# Fitting a nanobody to a response regulator's helices and strand edge

A surface that mixes exposed hydrocarbon, acidic side chains and the edge of a β-strand poses a chemical problem. A binder has to cover the greasy patches while replacing the hydrogen bonds that polar groups lose when water leaves. Here that surface belongs to a response regulatory domain-containing protein from Bacteroidota, and the binder is a 113-residue nanobody. All structures and outcomes below are computed, not measured.

Target sequence: MKKGKVILIVDDNLNFVDRMISLLEEEANISHTVVATDFEEAKIQLNLENPDVVLLDINLPGKNGIEILKHIREKNYQCEVIMITNHFDEYYRQQCFDLGAKHFIDKSNDFGKVPSIIRESAVAN

Starting nanobody: QVQLQESGGGLVQAGGSLRLSCAASGNKFLLLVMGWYRQAPGKEREFVAAINEPGRTYYADSVKGRFTISRDNAKNTVYLQMNSLKPEDTAVYYCASASRLYWGQGTQVTVSS

Structure prediction before any mutation:
């Protein structure tokens, strides 16, 4: 069959990143996980790793996660974007979907759903 | 846990060359993407180059064509070959792993005119 998915986590909260990596390490369908903590690092990882799925926080230092989502759209990267954030503003949520995000989930309440969302991703690799 | 140690910095004339090395150890999954950043006095730390485990590379525009990043996976060592150096390349150069989660101590590069 095909290789496992490459996951990019974009979040500056290192405790959250560590928890997510630990959660995802158990998934047979994941090849590996890479991390970015701001916009510039996200651009590096998108180019270098060509990830299949991006877990994207809005609240980042400097340019926020919506700017990264715009960059993904503008550069036509073929990845599924999952917004995972504690920043629940209905206008932001709609903006993210308009920009092509596939999911918008609560960092605290929906953390455990991330493996199943990744398993159901239609992005081929 | 990751440990990173840079070496190879020094003083060099404009137009000259230096080769930086970064010896890495620790959790191999945190060493899949390695890179170099630099920070000049009074400026923000900026990206220079990155390399992933199979050897795909990515460069900042300011160094393309002059700098080459490479790695030796058997030695867990990442290199930065810096050619055609300019005074504006003067900075402390930092090795980084897992994007920017782990940093070395830095090595000074000074390019005199």
């Amino acid at each position: 069959m095909k290789k496992g998915k490459v996951i990019l986590i974009v979040d500056d909260n290192l405790n959250f990143v560590d928890r997510m990596i630990s959660l995802l390490e158990e998934e047979a369908n994941i090849s590996h996980t890479v991390v970015a903590t701001d916009f510039e690092e996200a651009k590096i990882q998108l180019n270098l790793e060509n990830p299949d799925v991006v877990l994207l926080d809005i609240n980042l230092p400097g340019k926020n996660g919506i700017e990264i989502l715009k960059h993904i759209r503008e550069k036509n990267y073929q990845c599924e974007v999952i917004m995972i954030t504690n920043h629940f503003d209905e206008y932001y949520r709609q903006q993210c979907f308009d920009l092509g995000a596939k999911h918008f989930i609560d960092k605290s309440n929906d953390f455990g759903k991330v493996p199943s969302i990744i398993r159901e991703s239609a992005v081929a690799n | 846990q990751v440990q990173l140690q840079e070496s190879g910095g020094g003083l060099v004339q404009a137009g000259g060359s230096l080769r930086l090395s970064c010896a890495a150890s620790g959790n191999k999954f945190l060493l899949l993407v390695m890179g170099w950043y630099r920070q000049a006095p009074g400026k923000e730390r900026e990206f220079v180059a990155a390399i992933n485990e199979p050897g795909r590379t990515y460069y900042a525009d300011s160094v393309k064509g002059r700098f080459t990043i490479s790695r030796d996976n058997a030695k867990n060592t990442v290199y930065l070959q810096m050619n055609s150096l300019k005074p504006e390349d003067t900075a402390v150069y930092y090795c980084a792993s897992a994007s920017r989660l782990y940093w070395g101590q830095g090595t000074q590069v000074t390019v005199s005119s």

Numbering is sequential along each chain, rather than by an antibody scheme. Residues belong to the nanobody unless identified as the target's.

At the start, CDR1, the first binding loop, lies against target strand residues H32 and V34 and reaches target L48 and E49. CDR2 and framework F47 meet the target helix carrying I44, N47 and L48, while CDR3 contacts target L14, V35, E41 and Q45. Each round is compared with the working design, the best so far.

## The strand edge

Round 1. Is L32K, in CDR1, a good idea or a bad idea for binding?

Result: A good idea; predicted affinity rises sharply. Lysine packs on target H32 just as leucine does, and nearby F29 gains packing on target E25 and I30. Lysine's hydrocarbon stem can keep the contact while its charged tip stays in water, which may let the loop settle better. L32K enters the working design.

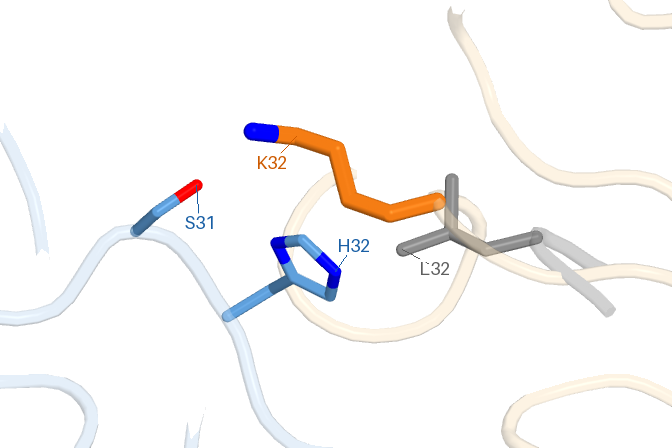
L32K beside target S31 and H32, with the old side chain gray, the new one orange and target residues blue. Each close-up shows one of several predicted models, with close polar atoms joined by dashes; only those that persist from model to model count as bonds in the text.

Round 2. Does K28S/A98L make this a better or a worse binder?

Result: A better binder, by prediction. CDR1 position 28 has no steady contact either way. In CDR3, A98 only grazes target V35, whereas L98 makes backbone hydrogen bonds to target V35 and Q45 and packs on the latter. R100 trades its salt bridge with target E41 for one with target D18 and packs on target I21, while L101 gains target V35. A better-seated CDR3 is a plausible cause, though neither mutation is tested alone. Both are carried forward.

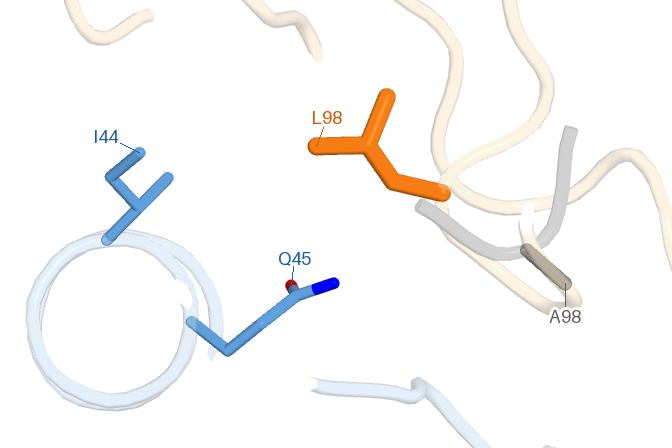
A98L with target I44 and Q45.

## The helix facing CDR2

Round 3. If E53S/Y58W were made in CDR2, would binding suffer?

Result: Yes, predicted binding would suffer badly. Position 53 has no steady contact as glutamate or serine, and tryptophan packs on target I44 and N47 as tyrosine does. The contacts do not explain the loss, and the pair is set aside.

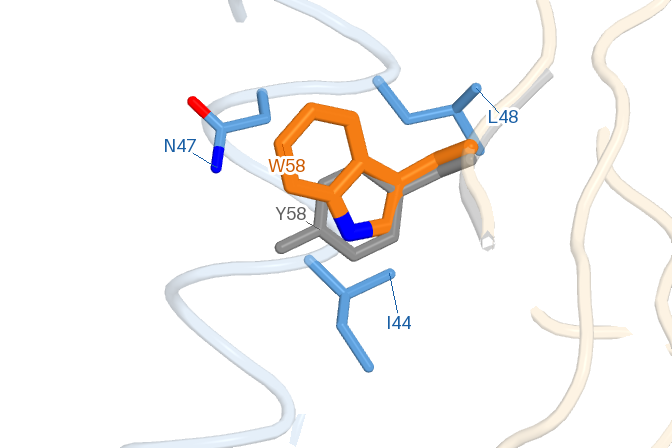
Y58W with target I44, N47 and L48.

Round 4. What happens to binding with Y58W alone?

Result: It is predicted to go down. W58 again covers target I44 and N47, but R56 loses a hydrogen bond to the backbone of target L48, so the larger ring may disturb its neighbour. The drop is smaller than in round 3, suggesting that E53S adds a cost there. Y58 stays.

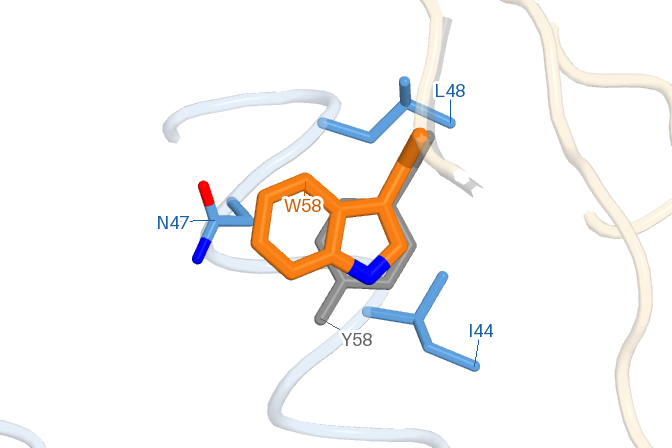
Y58W alone, beside target I44, N47 and L48.

Round 5. N27K/A50Y: good idea or bad?

Result: Bad; modelled binding drops steeply. In CDR1, K27 replaces asparagine's hydrogen bond to target E25 with a salt bridge. In CDR2, A50 only brushes target L48, whereas Y50 packs on target I44. Both look like gains, yet L98 loses its backbone hydrogen bond to target Q45. The ring may wedge the surfaces apart, although the two effects cannot be separated. Neither mutation is kept.

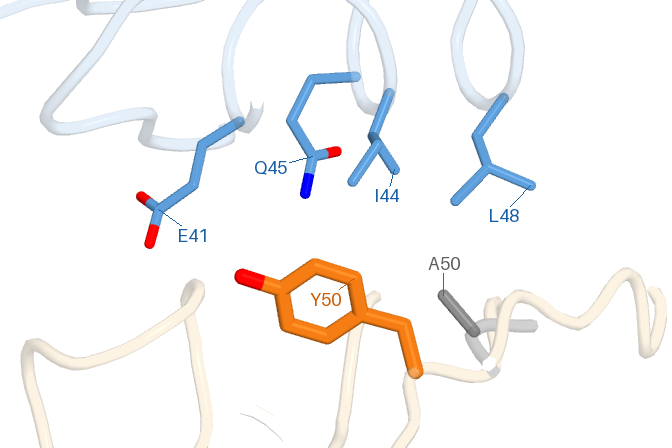
A50Y among target E41, I44, Q45 and L48.

## CDR3 and its target surface

Round 6. Is the K32R/L101I variant a better or a worse binder?

Result: A worse one, in the model. R32 in CDR1 still packs on target H32, and I101 in CDR3 still packs on target V35. These swaps preserve charge and hydrophobicity but alter shape; the unchanged contacts do not reveal which matters. The working design keeps K32 and L101.

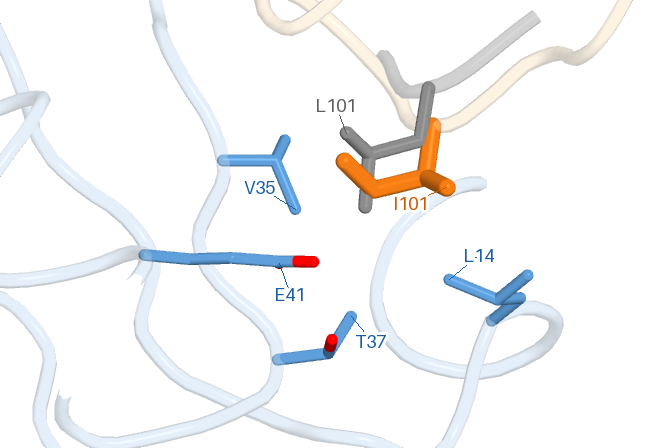
L101I with target L14, V35, T37 and E41.

Round 7. Would binding suffer with R100I in CDR3?

Result: No, it is expected to hold steady. Isoleucine keeps the packing on target I21 and gives up the salt bridge with target D18. That bridge apparently adds little, as is common when both charges can be satisfied by water. With no gain, R100 remains.

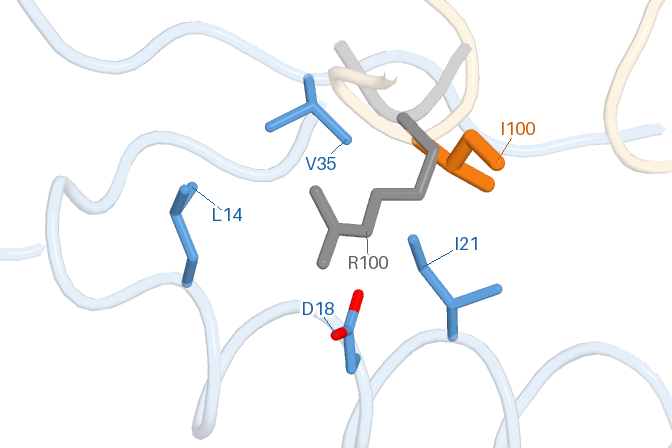
R100I with target L14, D18, I21 and V35.

Round 8. What happens to binding in the Y58M/R100Y variant?

Result: It is predicted to stay put. M58 in CDR2 retains tyrosine's packing on target I44 and N47. Y100 in CDR3 keeps target I21 but loses the bridge to target D18, and N52 loses its hydrogen bond to the backbone of target L48. Both positions seem tolerant, unless opposing effects cancel. The working design is unchanged.

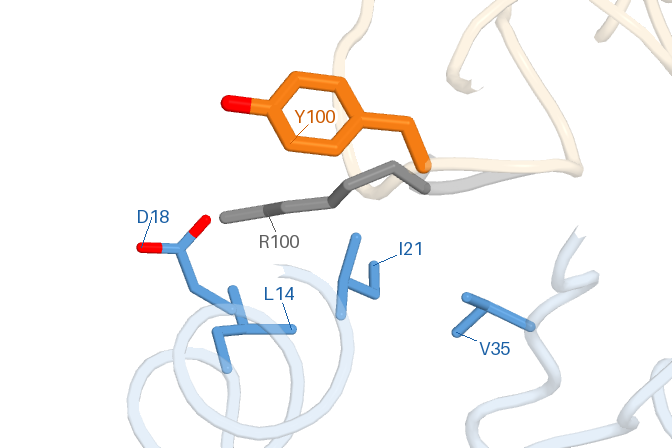
R100Y with target L14, D18, I21 and V35.

## CDR1 and CDR2 across the site

Round 9. Is A50P, in CDR2, a good idea or a bad one?

Result: Neither, really; computed binding holds steady. Proline's compact ring turns a glancing contact with target L48 into packing. F29 gains target S31, and S99 bonds to the backbone of target T33. Against that, N27 loses its bond to target E25, R56 its packing on target L48, and Y58 its packing on target N47. The exchanges seem to balance, and A50 stays.

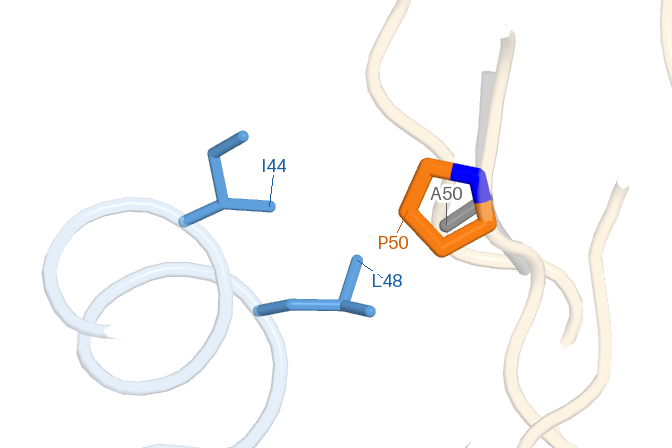
A50P with target I44 and L48.

Round 10. Does F29I/K32N, in CDR1, give a better or a worse binder?

Result: A much worse predicted binder. F29 spreads over target I21, E25, H32 and T33, while I29 hardly reaches target I21. N32 gives up lysine's packing on target H32 and only skims target T33. N27 also loses its bond to target E25. The smaller side chains probably cannot span this patch, though their separate costs are unknown. Both are discarded.

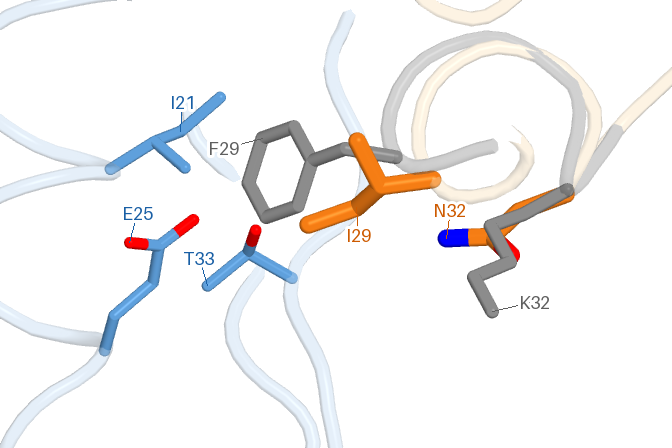
F29I/K32N with target I21, E25 and T33, the old binder laid onto the new pose.

Round 11. If V33L/N52T were made, would binding suffer?

Result: Yes, severely, according to the prediction. Beforehand, V33 in CDR1 packs on target V34 and E49, and N52 in CDR2 hydrogen-bonds to target E49 and the backbone of target L48. The variant cannot be placed on the target with confidence, so its contacts are unknown. Leucine may crowd the site, or threonine may fall short of its partners. The pair is dropped.

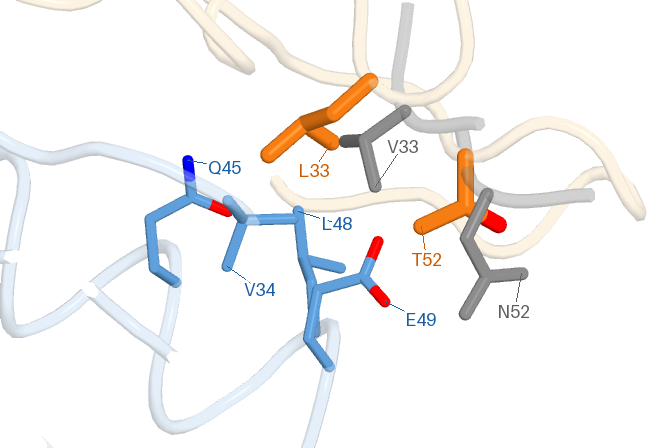
V33L/N52T with target V34, Q45, L48 and E49.

## Polar side chains around the interface

Round 12. What happens to binding with R100N in CDR3?

Result: It is predicted to go up. Arginine's bridge to target D18 and packing on target I21 give way to faint contacts with target I21 and V35, while F29 gains target S31. Removing charge is not explanation enough, since isoleucine brings no gain. Perhaps a small polar residue suits the loop's shape, but the contacts leave this open. R100N joins the working design.

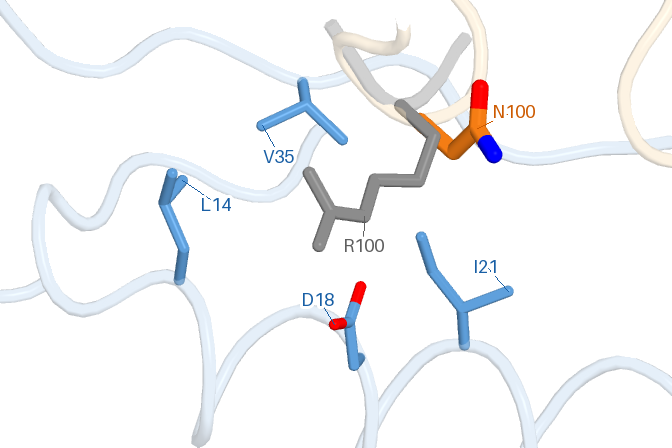
R100N with target L14, D18, I21 and V35.

Round 13. Y58H in CDR2: good idea or bad?

Result: Neither; predicted affinity stays level. Histidine still packs on target I44 and replaces the packing on target N47 with a hydrogen bond. Like methionine, it is no bulkier than tyrosine, which may be why it is tolerated where tryptophan costs binding. Y58 is retained.

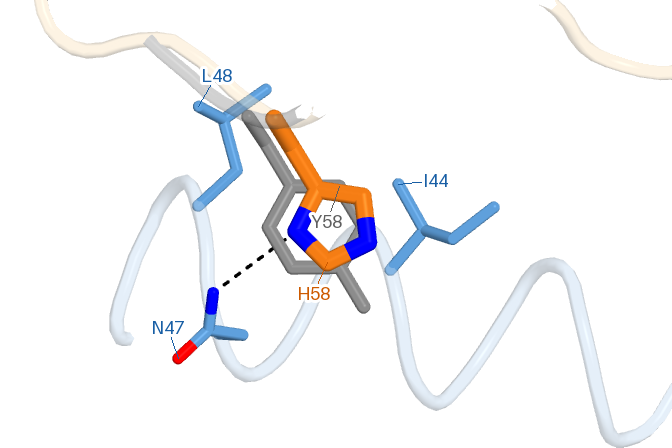
Y58H with target I44, N47 and L48.

Round 14. Does N52R, in CDR2, make the binder better or worse?

Result: Far worse, as modelled. Arginine replaces a hydrogen bond to target E49 with packing and a salt bridge. However, R56 loses its bond to the backbone of target N47 and its packing on target L48, and L98 loses its backbone bond to target Q45. The long side chain probably pushes the nanobody away from the helix. N52 stays.

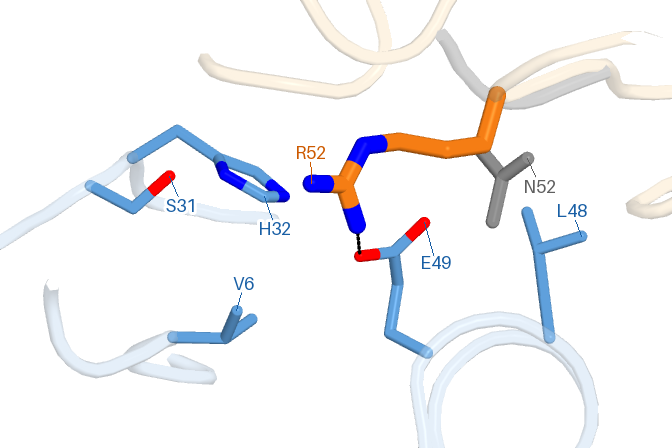
N52R with target V6, S31, H32, L48 and E49.

## Packing and backbone contacts across the loops

Round 15. Would binding suffer with L98P/L101Y in CDR3?

Result: Yes, a large loss is predicted. Proline, which has no backbone NH to donate, retains only slight contact with target V35 and Q45, and both of L98's hydrogen bonds disappear. Y101 packs on target L14 in place of V35. CDR1 loosens too, with F29 losing target S31 and V33 losing target V34. Either mutation could unseat the loop, and neither is kept.

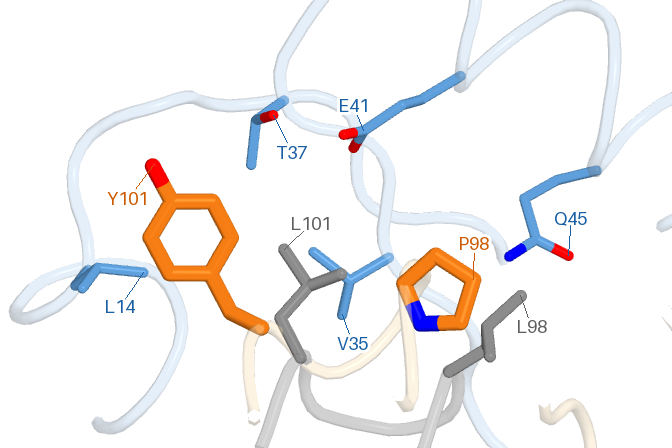
L98P/L101Y with target L14, V35, T37, E41 and Q45.

Round 16. What happens to binding in the A50I/N100E variant?

Result: It is predicted to fall a long way. I50 in CDR2 packs on target L48, which alanine only grazes. E100 in CDR3 touches target I21 and V35 as lightly as asparagine does. L101 gains target T37, but Y58 loses target N47 and L98 loses its backbone bond to target Q45. Crowding at position 50 would echo round 5, though repulsion between E100 and target D18 could also contribute. The working design stands.

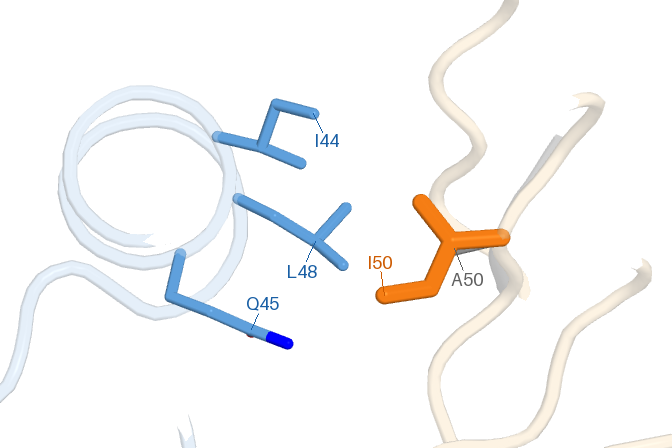
A50I with target I44, Q45 and L48.

Round 17. Is F29Y/K32R, in CDR1, a good idea or a bad one?

Result: A bad one; computed affinity drops sharply. F29 packs on target I21, E25, I30, S31, H32 and T33, whereas Y29 merely brushes the last two. R32 keeps lysine's contact with target H32. Tyrosine's hydroxyl may be hard to accommodate, but K32R also appears in the weaker variant of round 6 and may share the cost. Neither is adopted.

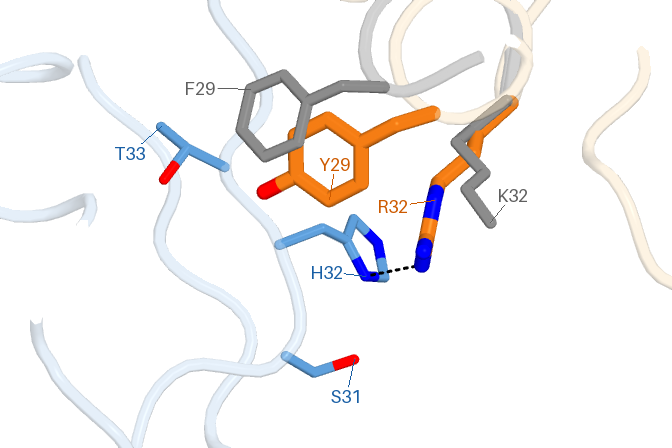
F29Y/K32R with target S31, H32 and T33, the old binder laid onto the new pose.

## What this target wants

The best design overall carries K28S/L32K/A98L/R100N. It has a confidently modelled interface and is predicted to bind far better than the start.

Final nanobody: QVQLQESGGGLVQAGGSLRLSCAASGNSFLLKVMGWYRQAPGKEREFVAAINEPGRTYYADSVKGRFTISRDNAKNTVYLQMNSLKPEDTAVYYCASLSNLYWGQGTQVTVSS

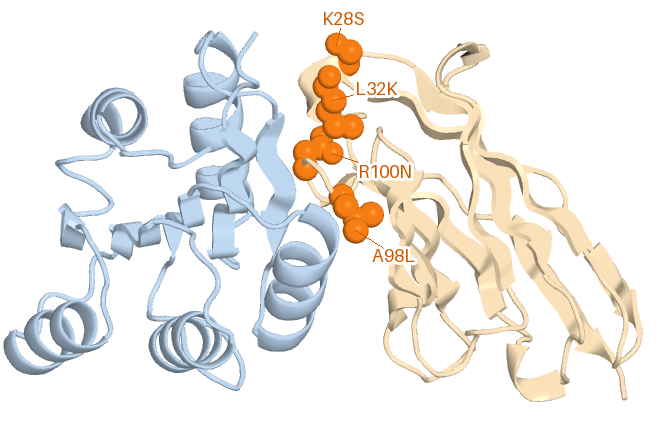
The final complex, with the target pale blue, the binder pale orange and side chains that differ from the start as orange spheres.

In CDR1, the predictions favor phenylalanine at 29 across the target patch from I21 to T33, lysine at 32 against target H32, and valine at 33 on target V34 and E49. In CDR3, they favor L98, with backbone bonds to target V35 and Q45, and L101 on target V35, alongside S99's hydrogen bonds to target T33. Support for F29, V33, L98 and L101 comes from paired mutations, so it is less certain. Position 100 does best with small, neutral asparagine.

Along the helix, F47 packs on target I44 and R56 bonds to the backbone of target N47 and L48. Here the predictions favor a compact residue at 50, asparagine at 52 facing target E49, and tyrosine or histidine at 58. They argue against extra bulk at these three positions, and against gaining a salt bridge or a packing contact at the expense of neighbouring backbone hydrogen bonds.